The target is a DUF5615 domain-containing protein from Archaea.

Target sequence: MKFIADENVPLKAIEKLREDMDIKSVIEIKKGMRDLEIVKISSEEKAVIITFDKDFGRLATVSKVKPFGVILLRIQPKSIEYIYKYIKWLIKMNINFNGKLIIARENNIREIKIK

Starting minibinder sequence: DLEGILERFIAASRGFFDGDLSELYRAGFEYFRANPDPHPGILELEQVLVDAGVSDDDAFDFIMDVYADYSDAQ

In silico complex, binder last:
Amino acid sequence: MKFIADENVPLKAIEKLREDMDIKSVIEIKKGMRDLEIVKISSEEKAVIITFDKDFGRLATVSKVKPFGVILLRIQPKSIEYIYKYIKWLIKMNINFNGKLIIARENNIREIKIK
Amino acid sequence: DLEGILERFIAASRGFFDGDLSELYRAGFEYFRANPDPHPGILELEQVLVDAGVSDDDAFDFIMDVYADYSDAQ
């Protein structure tokens, strides 16, 4: 499973996550990438988007062009270590991310079909 | 009708801080069911809550929970 992180996910957390998953940051691909470009990459490469941006969550539900999947992090970004550990825990839950918006909170996880 | 359901949601939103959100939830769910394209409805209902004084984060979280339940029921 491929993952692509938006620029609001700390690069240092992404670097730690590479030991456990196939993940890149948009910063590593192209600085200043627009949301619709990220959606296109997600769709074409079958990569799940990881972001803190609520507007990306809204885009996933309303857009005609659909990402492969979206994880919207609704957690407090307490530290690099906290973010890294939360994402690692989430990925190990064996959720089917394909065609879904995942609203990921400290106390619950909601799955919304977007396709 | 869709306008009448929205009016119920708006009325219920004024009680958001009163602790009983059951009518607000029900009206929101019915609004998505009645809407031929429910996706713009997410933004509309969030704005109703924001206009009633609900924070952007709380409005988003409430509406997305309602929408998630609607989506699961389809």
């Amino acid at each position: 499973m491929k993952f692509i992180a938006d620029e609001n996910v700390p690069l240092k957390a992404i670097e730690k996550l590479r030991e456990d998953m196939d993940i890149k940051s948009v910063i590593e691909i192209k600085k200043g990438m627009r949301d619709l470009e990220i959606v296109k990459i997600s769709s074409e490469e079958k990569a799940v988007i990881i972001t803190f941006d609520k507007d990306f969550g809204r885009l996933a539900t309303v857009s005609k062009v659909k990402p492969f999947g979206v994880i919207l992090l609704r957690i407090q970004p307490k530290s690099i270590e906290y973010i890294y550990k939360y994402i690692k825990w989430l990925i190990k839950m064996n959720i089917n991310f394909n065609g879904k918006l995942i609203i990921a909170r400290e106390n619950n996880i909601r799955e919304i079909k977007i396709k | 009708d869709l306008e009448g359901i929205l009016e119920r949601f708006i009325a219920a939103s004024r009680g958001f801080f009163d602790g009983d959100l059951s009518e607000l939830y029900r009206a929101g769910f019915e609004y998505f069911r009645a809407n031929p394209d429910p996706h713009p409805g997410i933004l509309e209902l969030e704005q109703v809550l924001v206009d009633a004084g609900v924070s952007d984060d709380d409005a988003f979280d409430f509406i997305m929970d309602v929408y998630a339940d609607y989506s699961d029921a389809q």

Every structure and binding effect here is computed, and however plausible it looks, none has been measured.

## Variant 1: D69K

If the binder takes on D69K, its engagement with the target will likely be preserved. D69, on binder helix 4, forms a salt bridge with target R110, while lysine finds no steady partner. The pose shifts, and helix 3 trades its contacts with target T61 for others at D55, R58 and V62, which may compensate. The starting design remains our baseline.

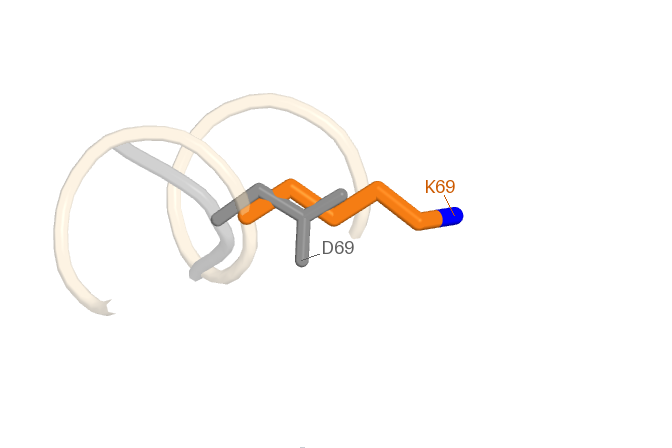
D69K, with the old binder laid onto the new pose, shows the old side chain in gray and the new in orange; target residues, blue in these close-ups, are too distant to appear. Throughout, dashed lines are the polar contacts of just the one model drawn; the text goes by what most predictions agree on, which may be fewer bonds.

## Variant 2: H39Y and A68D

Looking at H39Y with A68D, the predicted binding verdict is strongly unfavorable. In the baseline, H39 on helix 3 hydrogen-bonds to the backbone of target T61, and A68 on helix 4 rests against target R110 and I112. The variant has no reliable pose. A charge beside isoleucine could be costly, but so could the larger ring, and we keep neither.

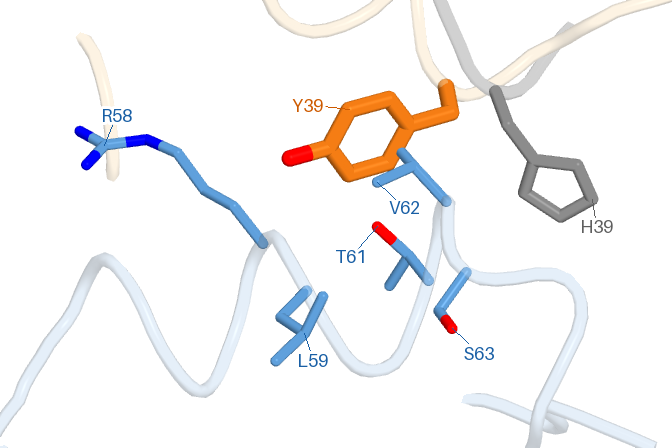
H39Y, laid onto the earlier pose, is shown with target R58, L59, T61, V62 and S63.

## Variant 3: L43F and A68L

Quick pass on L43F with A68L: the pair seems to hurt predicted binding badly. L43, on helix 3, lies against target R58, and A68 against target R110 and I112. With both enlarged, no convincing complex emerges. Crowding is a possible cause, though we can't say at which position.

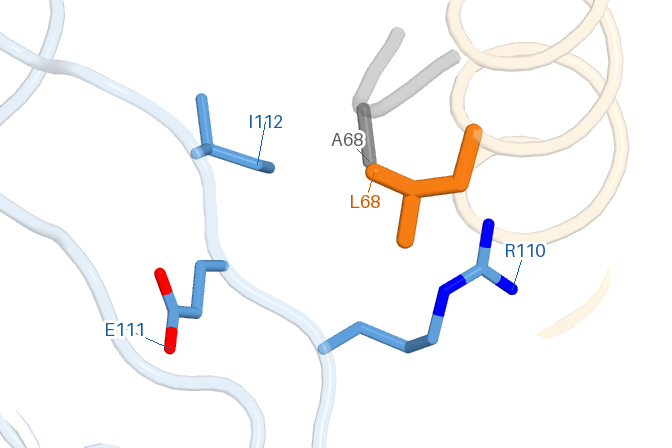
A68L is shown with target R110, E111 and I112.

## Variant 4: P40L and M64Y

If the binder takes on P40L and M64Y, its engagement will likely be enhanced. Position 40 has no steady target contact either way. But where M64 reaches only target I103, tyrosine spreads across T61, L101, I103 and I112. Binder F60 also gains I103, while I42 loses T61. A broad ring covering a hydrophobic patch is the natural explanation, although leucine could contribute indirectly. Both substitutions enter the baseline.

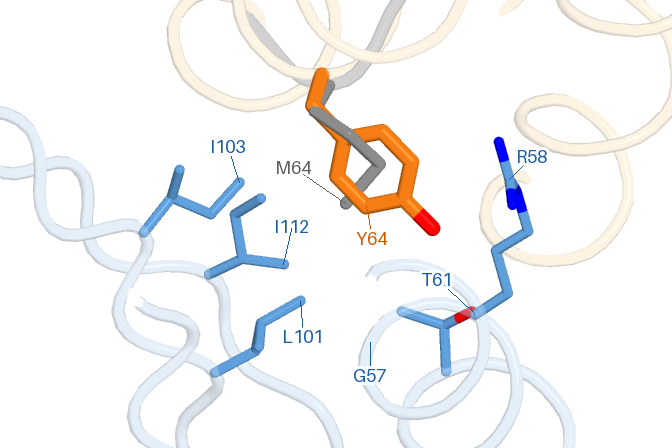
M64Y is shown with target G57, R58, T61, L101, I103 and I112.

## Variant 5: L43Y

Looking at L43Y, the computed verdict is unfavorable. The baseline's leucine sits against target R58 and V62, and tyrosine holds on to neither. Leucine's branched shape presumably suits the valine and the arginine's carbon chain better than a rigid ring does, so leucine stays.

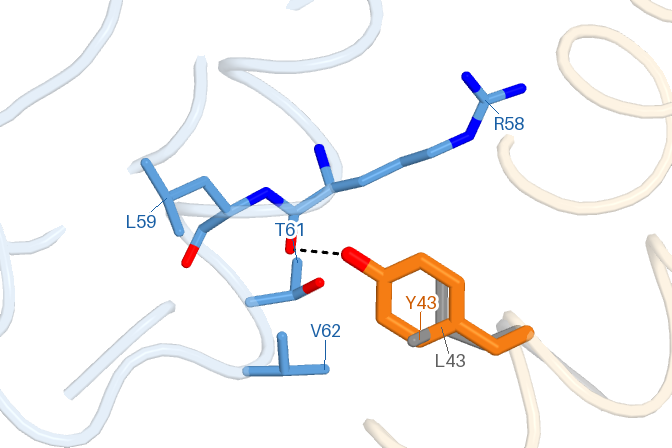
L43Y is shown with target R58, L59, T61 and V62.

## Variant 6: F60A and D61N

Quick pass on F60A with D61N: predicted binding seems to suffer severely. On helix 4, F60 lies among target K54, R58, L72, R74 and I103, while D61 forms salt bridges with target R74 and R105. Removing the ring and the charge together leaves no dependable pose. Either loss could be responsible.

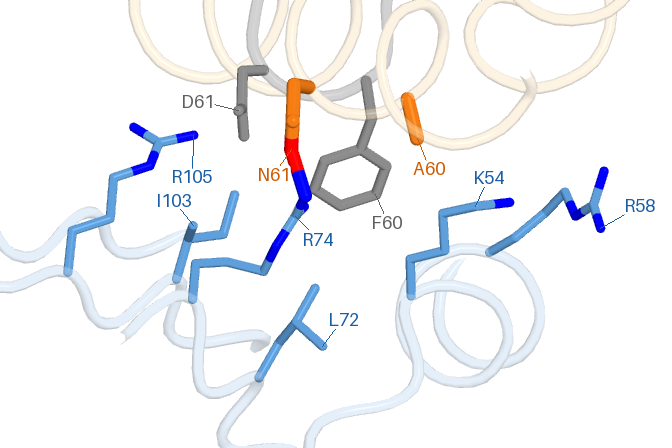
F60A and D61N are shown with target K54, R58, L72, R74, I103 and R105.

## Variant 7: D56E and S71Q

If the binder takes on D56E and S71Q, its engagement will likely improve. D56 forms salt bridges with target K54 and R58, which glutamate only grazes. Farther along helix 4, S71 has no steady partner, but the longer glutamine lies against target K113 and hydrogen-bonds to its backbone. Binder H39 meanwhile loses its backbone hydrogen bonds and its contact with target I114. The glutamine's reach may explain the gain, but the substitutions come together, and both join the baseline.

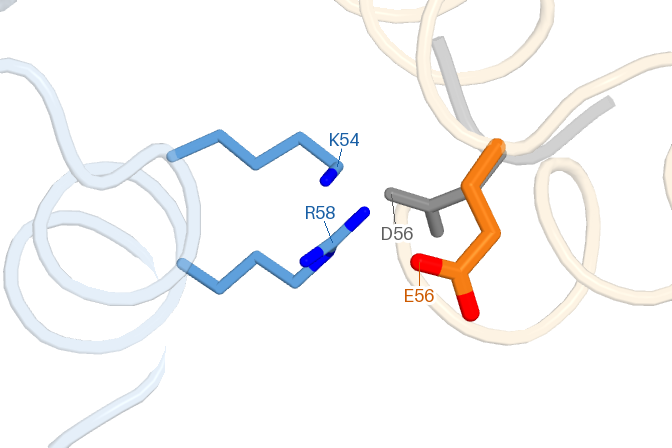
D56E is shown with target K54 and R58.

## Variant 8: H39Y and Y64L

Looking at H39Y with Y64L, the predicted verdict is heavily unfavorable. Y39 keeps histidine's contact with target T61, loses V62, and adds backbone hydrogen bonds to K113 and I114. L64 retains target I103 and I112 but gives up L101 and T61, including tyrosine's hydrogen bond to that threonine. Thinner coverage of this patch may be the cost, though both variants carrying Y39 fare badly. The baseline stands.

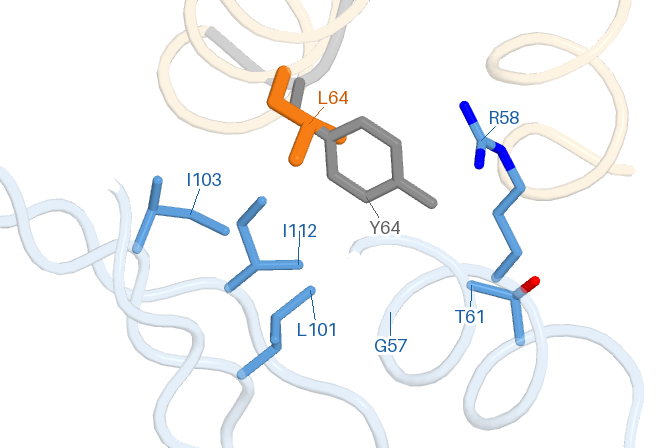
Y64L is shown with target G57, R58, T61, L101, I103 and I112.

## Variant 9: E56M

Quick pass on E56M: it seems to hurt predicted binding a great deal. Glutamate only brushes target K54 and R58, and methionine only brushes R58, so the contacts hardly explain the drop. Perhaps a negative charge near these basic residues helps even without a steady salt bridge. We keep E56.

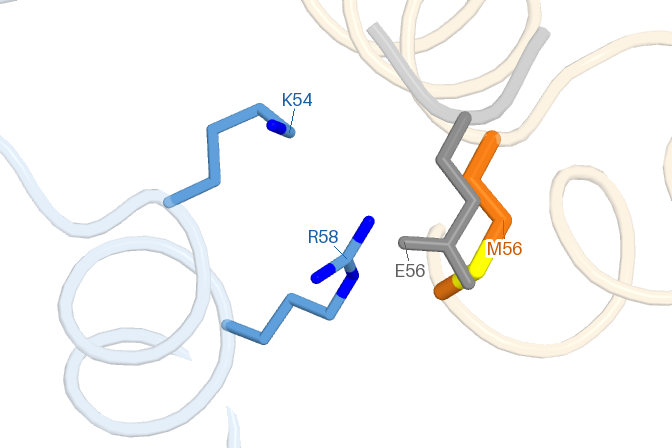
E56M is shown with target K54 and R58.

## Variant 10: D69E

If the binder takes on D69E, its engagement will likely be impaired. The charge is unchanged, yet the salt bridge to target R110 fades to a marginal contact. Binder D72 loses its bridge to R110 too, although E56 gains one to target R58. The extra length may disturb the acids around R110 in this pose; recall that lysine was tolerated in a shifted one. Aspartate stays.

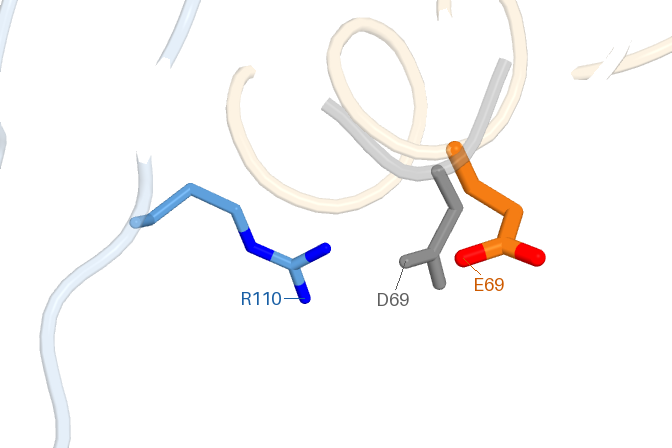
D69E is shown with target R110.

## Variant 11: L43M and A68L

Looking at L43M with A68L, the computed verdict is sharply unfavorable. The baseline has L43 against target R58 and V62, and A68 against R110 and I112, but the variant yields no trustworthy pose. This happens both times A68L appears, which makes it a suspect, though position 43 changes each time too.

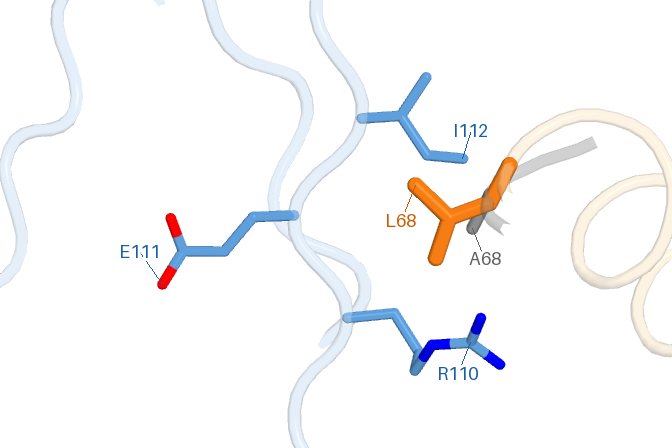
A68L is shown beside target R110, E111 and I112.

## Variant 12: L43W and D61Q

Quick pass on L43W with D61Q: the pair seems to weaken predicted binding greatly. Tryptophan, like tyrosine earlier, loses target R58 and V62. Q61 still hydrogen-bonds to target R74 and touches R105, but a neutral amide cannot reproduce aspartate's salt bridges. Both changes plausibly contribute, and neither is kept.

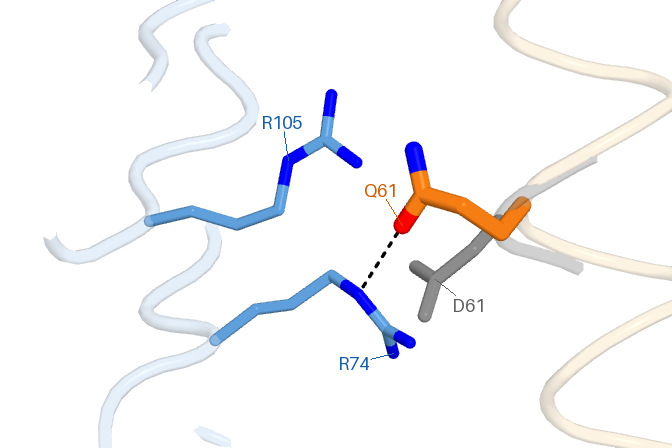
D61Q is shown with target R74 and R105.

## Variant 13: D65E and Q71K

If the binder takes on D65E and Q71K, its engagement will likely be reduced. D65 bridges target R105 and R110, whereas glutamate holds only R110. K71 still lies against target K113, but it lacks glutamine's backbone hydrogen bond and brings like charges together. Binder Y64 also loses target I112. Any of these could matter, and the baseline is unchanged.

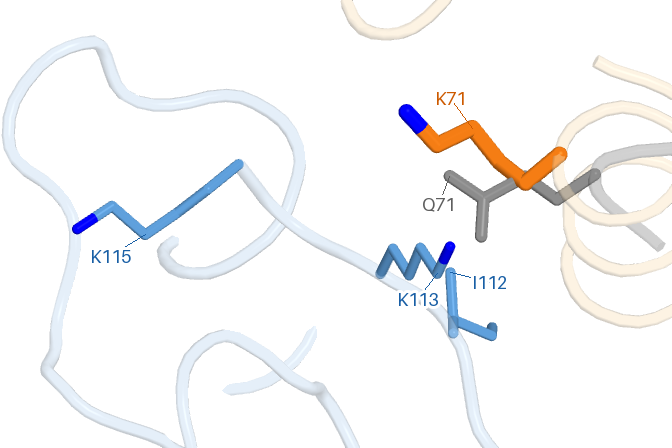
Q71K is shown with target I112, K113 and K115.

## Variant 14: D65W

Looking at D65W, the predicted verdict is very unfavorable. Tryptophan rests against target N108 and R110, but the salt bridges to R105 and R110 are gone. This single substitution suggests that ring packing is a poor replacement for charge pairing here, so D65 stays.

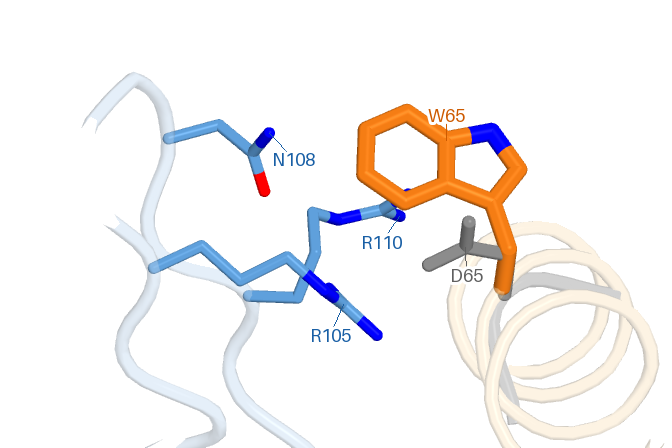
D65W is shown with target R105, N108 and R110.

## Variant 15: E46A and F60H

Quick pass on E46A with F60H: predicted binding seems to fall steeply. Alanine removes helix 3's salt bridge to target R58. Histidine, smaller and more polar than phenylalanine, loses the packing against target K54, R58 and L72. Binder Y64 also lets go of target T61. Both substitutions take support from R58, and we can't divide the cost between them.

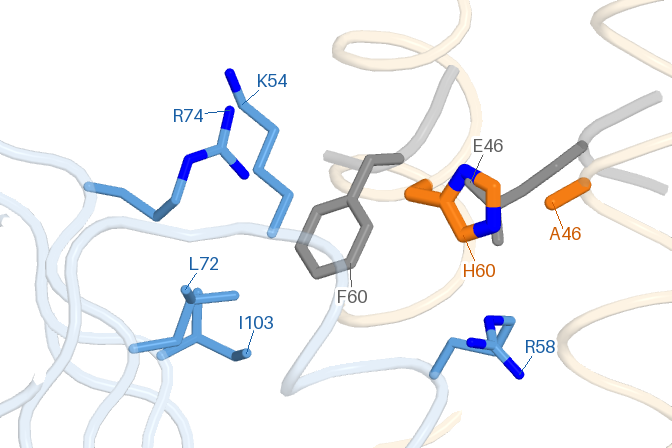
F60H and E46A are shown with target K54, R58, L72, R74 and I103.

## Variant 16: Y64W and A68Y

If the binder takes on Y64W and A68Y, its engagement will likely be impaired. Tryptophan adds target G57 and R58 to tyrosine's contacts, and Y68 adds target E111 to alanine's. However, the hydrogen bond to target T61 disappears, as do the salt bridges from binder D69 and D72 to R110. The added packing apparently doesn't repay those polar losses, so we keep the baseline.

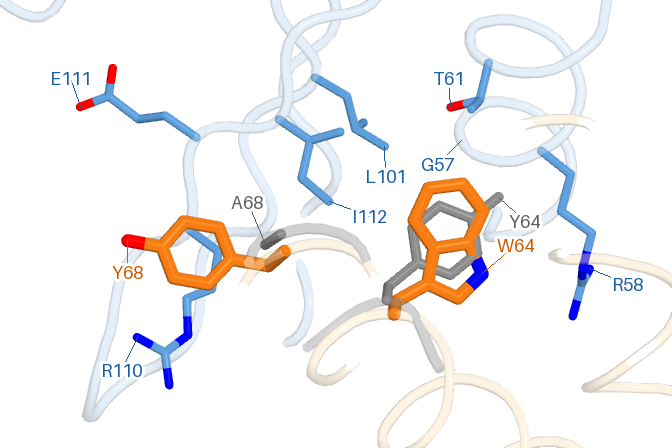
Y64W and A68Y are shown with target G57, R58, T61, L101, R110, E111 and I112.

## Variant 17: D57V and Y64F

Looking at D57V with Y64F, the computed verdict is strongly unfavorable. Valine only skims target K54 and R74, where aspartate forms salt bridges. Phenylalanine keeps target L101, I103 and I112 and gains G57 and R58, but without a hydroxyl it loses T61. Binder E56 also comes close to the like-charged target D55. We can't separate the value of the hydroxyl from that of the acid.

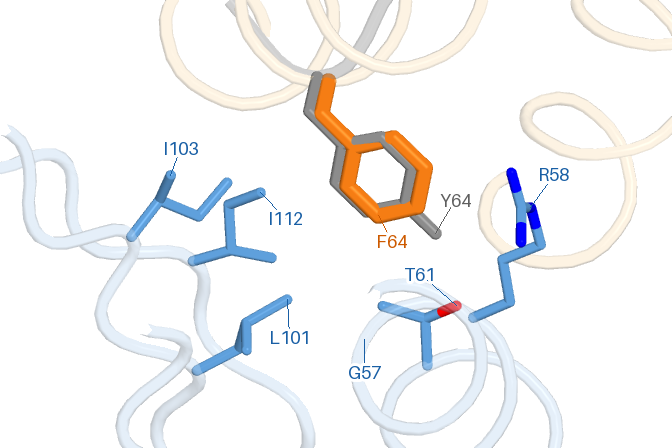
Y64F is shown with target G57, R58, T61, L101, I103 and I112.

## Variant 18: L43W and Q71Y

Quick pass on L43W with Q71Y: the pair seems to damage predicted binding severely. Rings replace the leucine against target R58 and V62 and the glutamine bonded to target K113, and no credible pose results. That fits the poor showing of aromatics at 43, though Y71 may share responsibility.

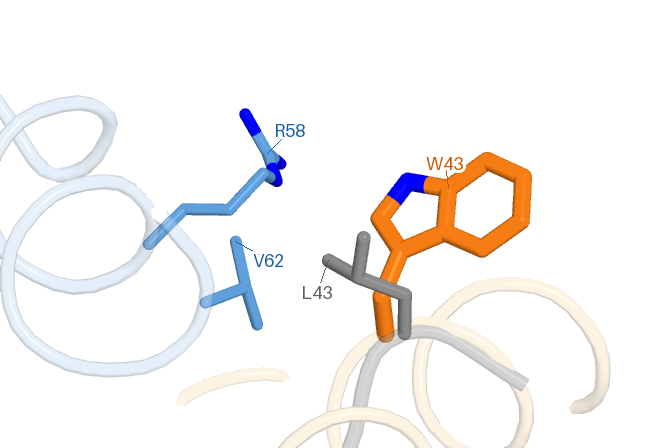
L43W is shown with target R58 and V62.

## Variant 19: H39P

If the binder takes on H39P, its engagement will likely be enhanced. Histidine lies against target T61 and V62, and proline makes only faint contact with them. Elsewhere, binder E56 gains a salt bridge to target R58. Proline may steady the start of helix 3 or let the binder settle differently, but the local contacts don't explain the gain. We carry it forward.

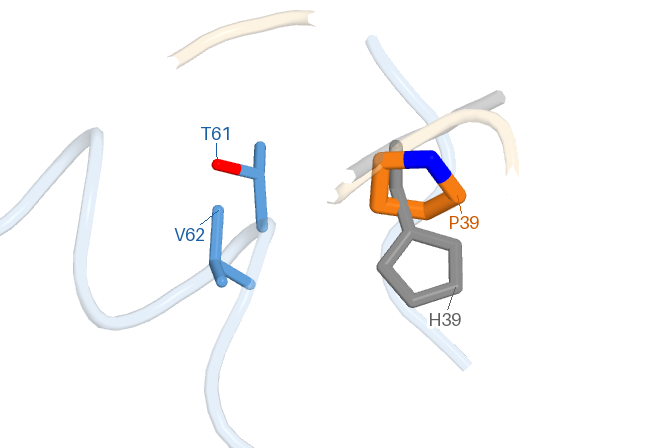
H39P is shown with target T61 and V62.

## What the target asks of a binder

The best design carries H39P, P40L, D56E, M64Y and S71Q. It is predicted to bind far better than the start, with a confidently modelled interface.

Final sequence: DLEGILERFIAASRGFFDGDLSELYRAGFEYFRANPDPPLGILELEQVLVDAGVSEDDAFDFIYDVYADYQDAQ

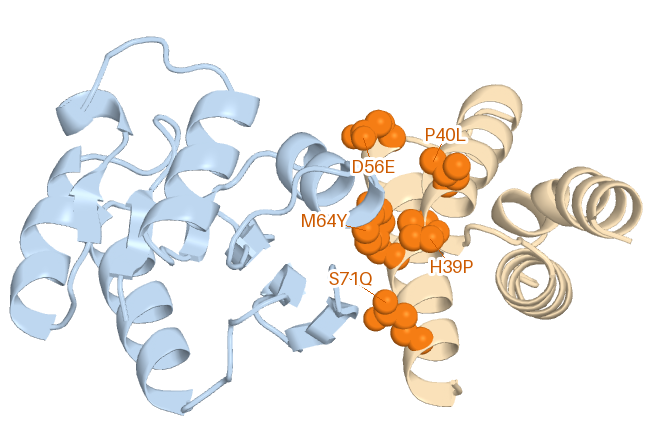
The final complex shows the target in pale blue and the binder in pale orange, with side chains that differ from the start as orange spheres.

The predictions favor an acidic helix 4 facing the target's basic residues. Binder E56 pairs with target K54 and R58, D57 with K54 and R74, D61 with R74 and R105, and D65 with R105 and R110. D69 and D72 also meet R110, and E46 reaches R58 from helix 3. The single substitutions support an acid at 56 and 65, and aspartate over glutamate at 69.

Among those charges, the predictions favor two binder rings: phenylalanine at 60, against target K54, R58 and L72, and tyrosine at 64, covering L101, I103 and I112 while hydrogen-bonding to T61. Around them, the preferred design has leucine at 43 against target R58 and V62, alanine at 68 against I112, glutamine at 71 reaching the K113 backbone, and proline at 39.

They disfavor hydrophobic replacements for the acids at 56 and 65, and aromatics at 43. Tyrosine at 39 and larger residues at 68 also fare poorly, though only ever in paired substitutions. In these models, extra bulk is generally a poor trade when it costs a salt bridge or a hydrogen bond.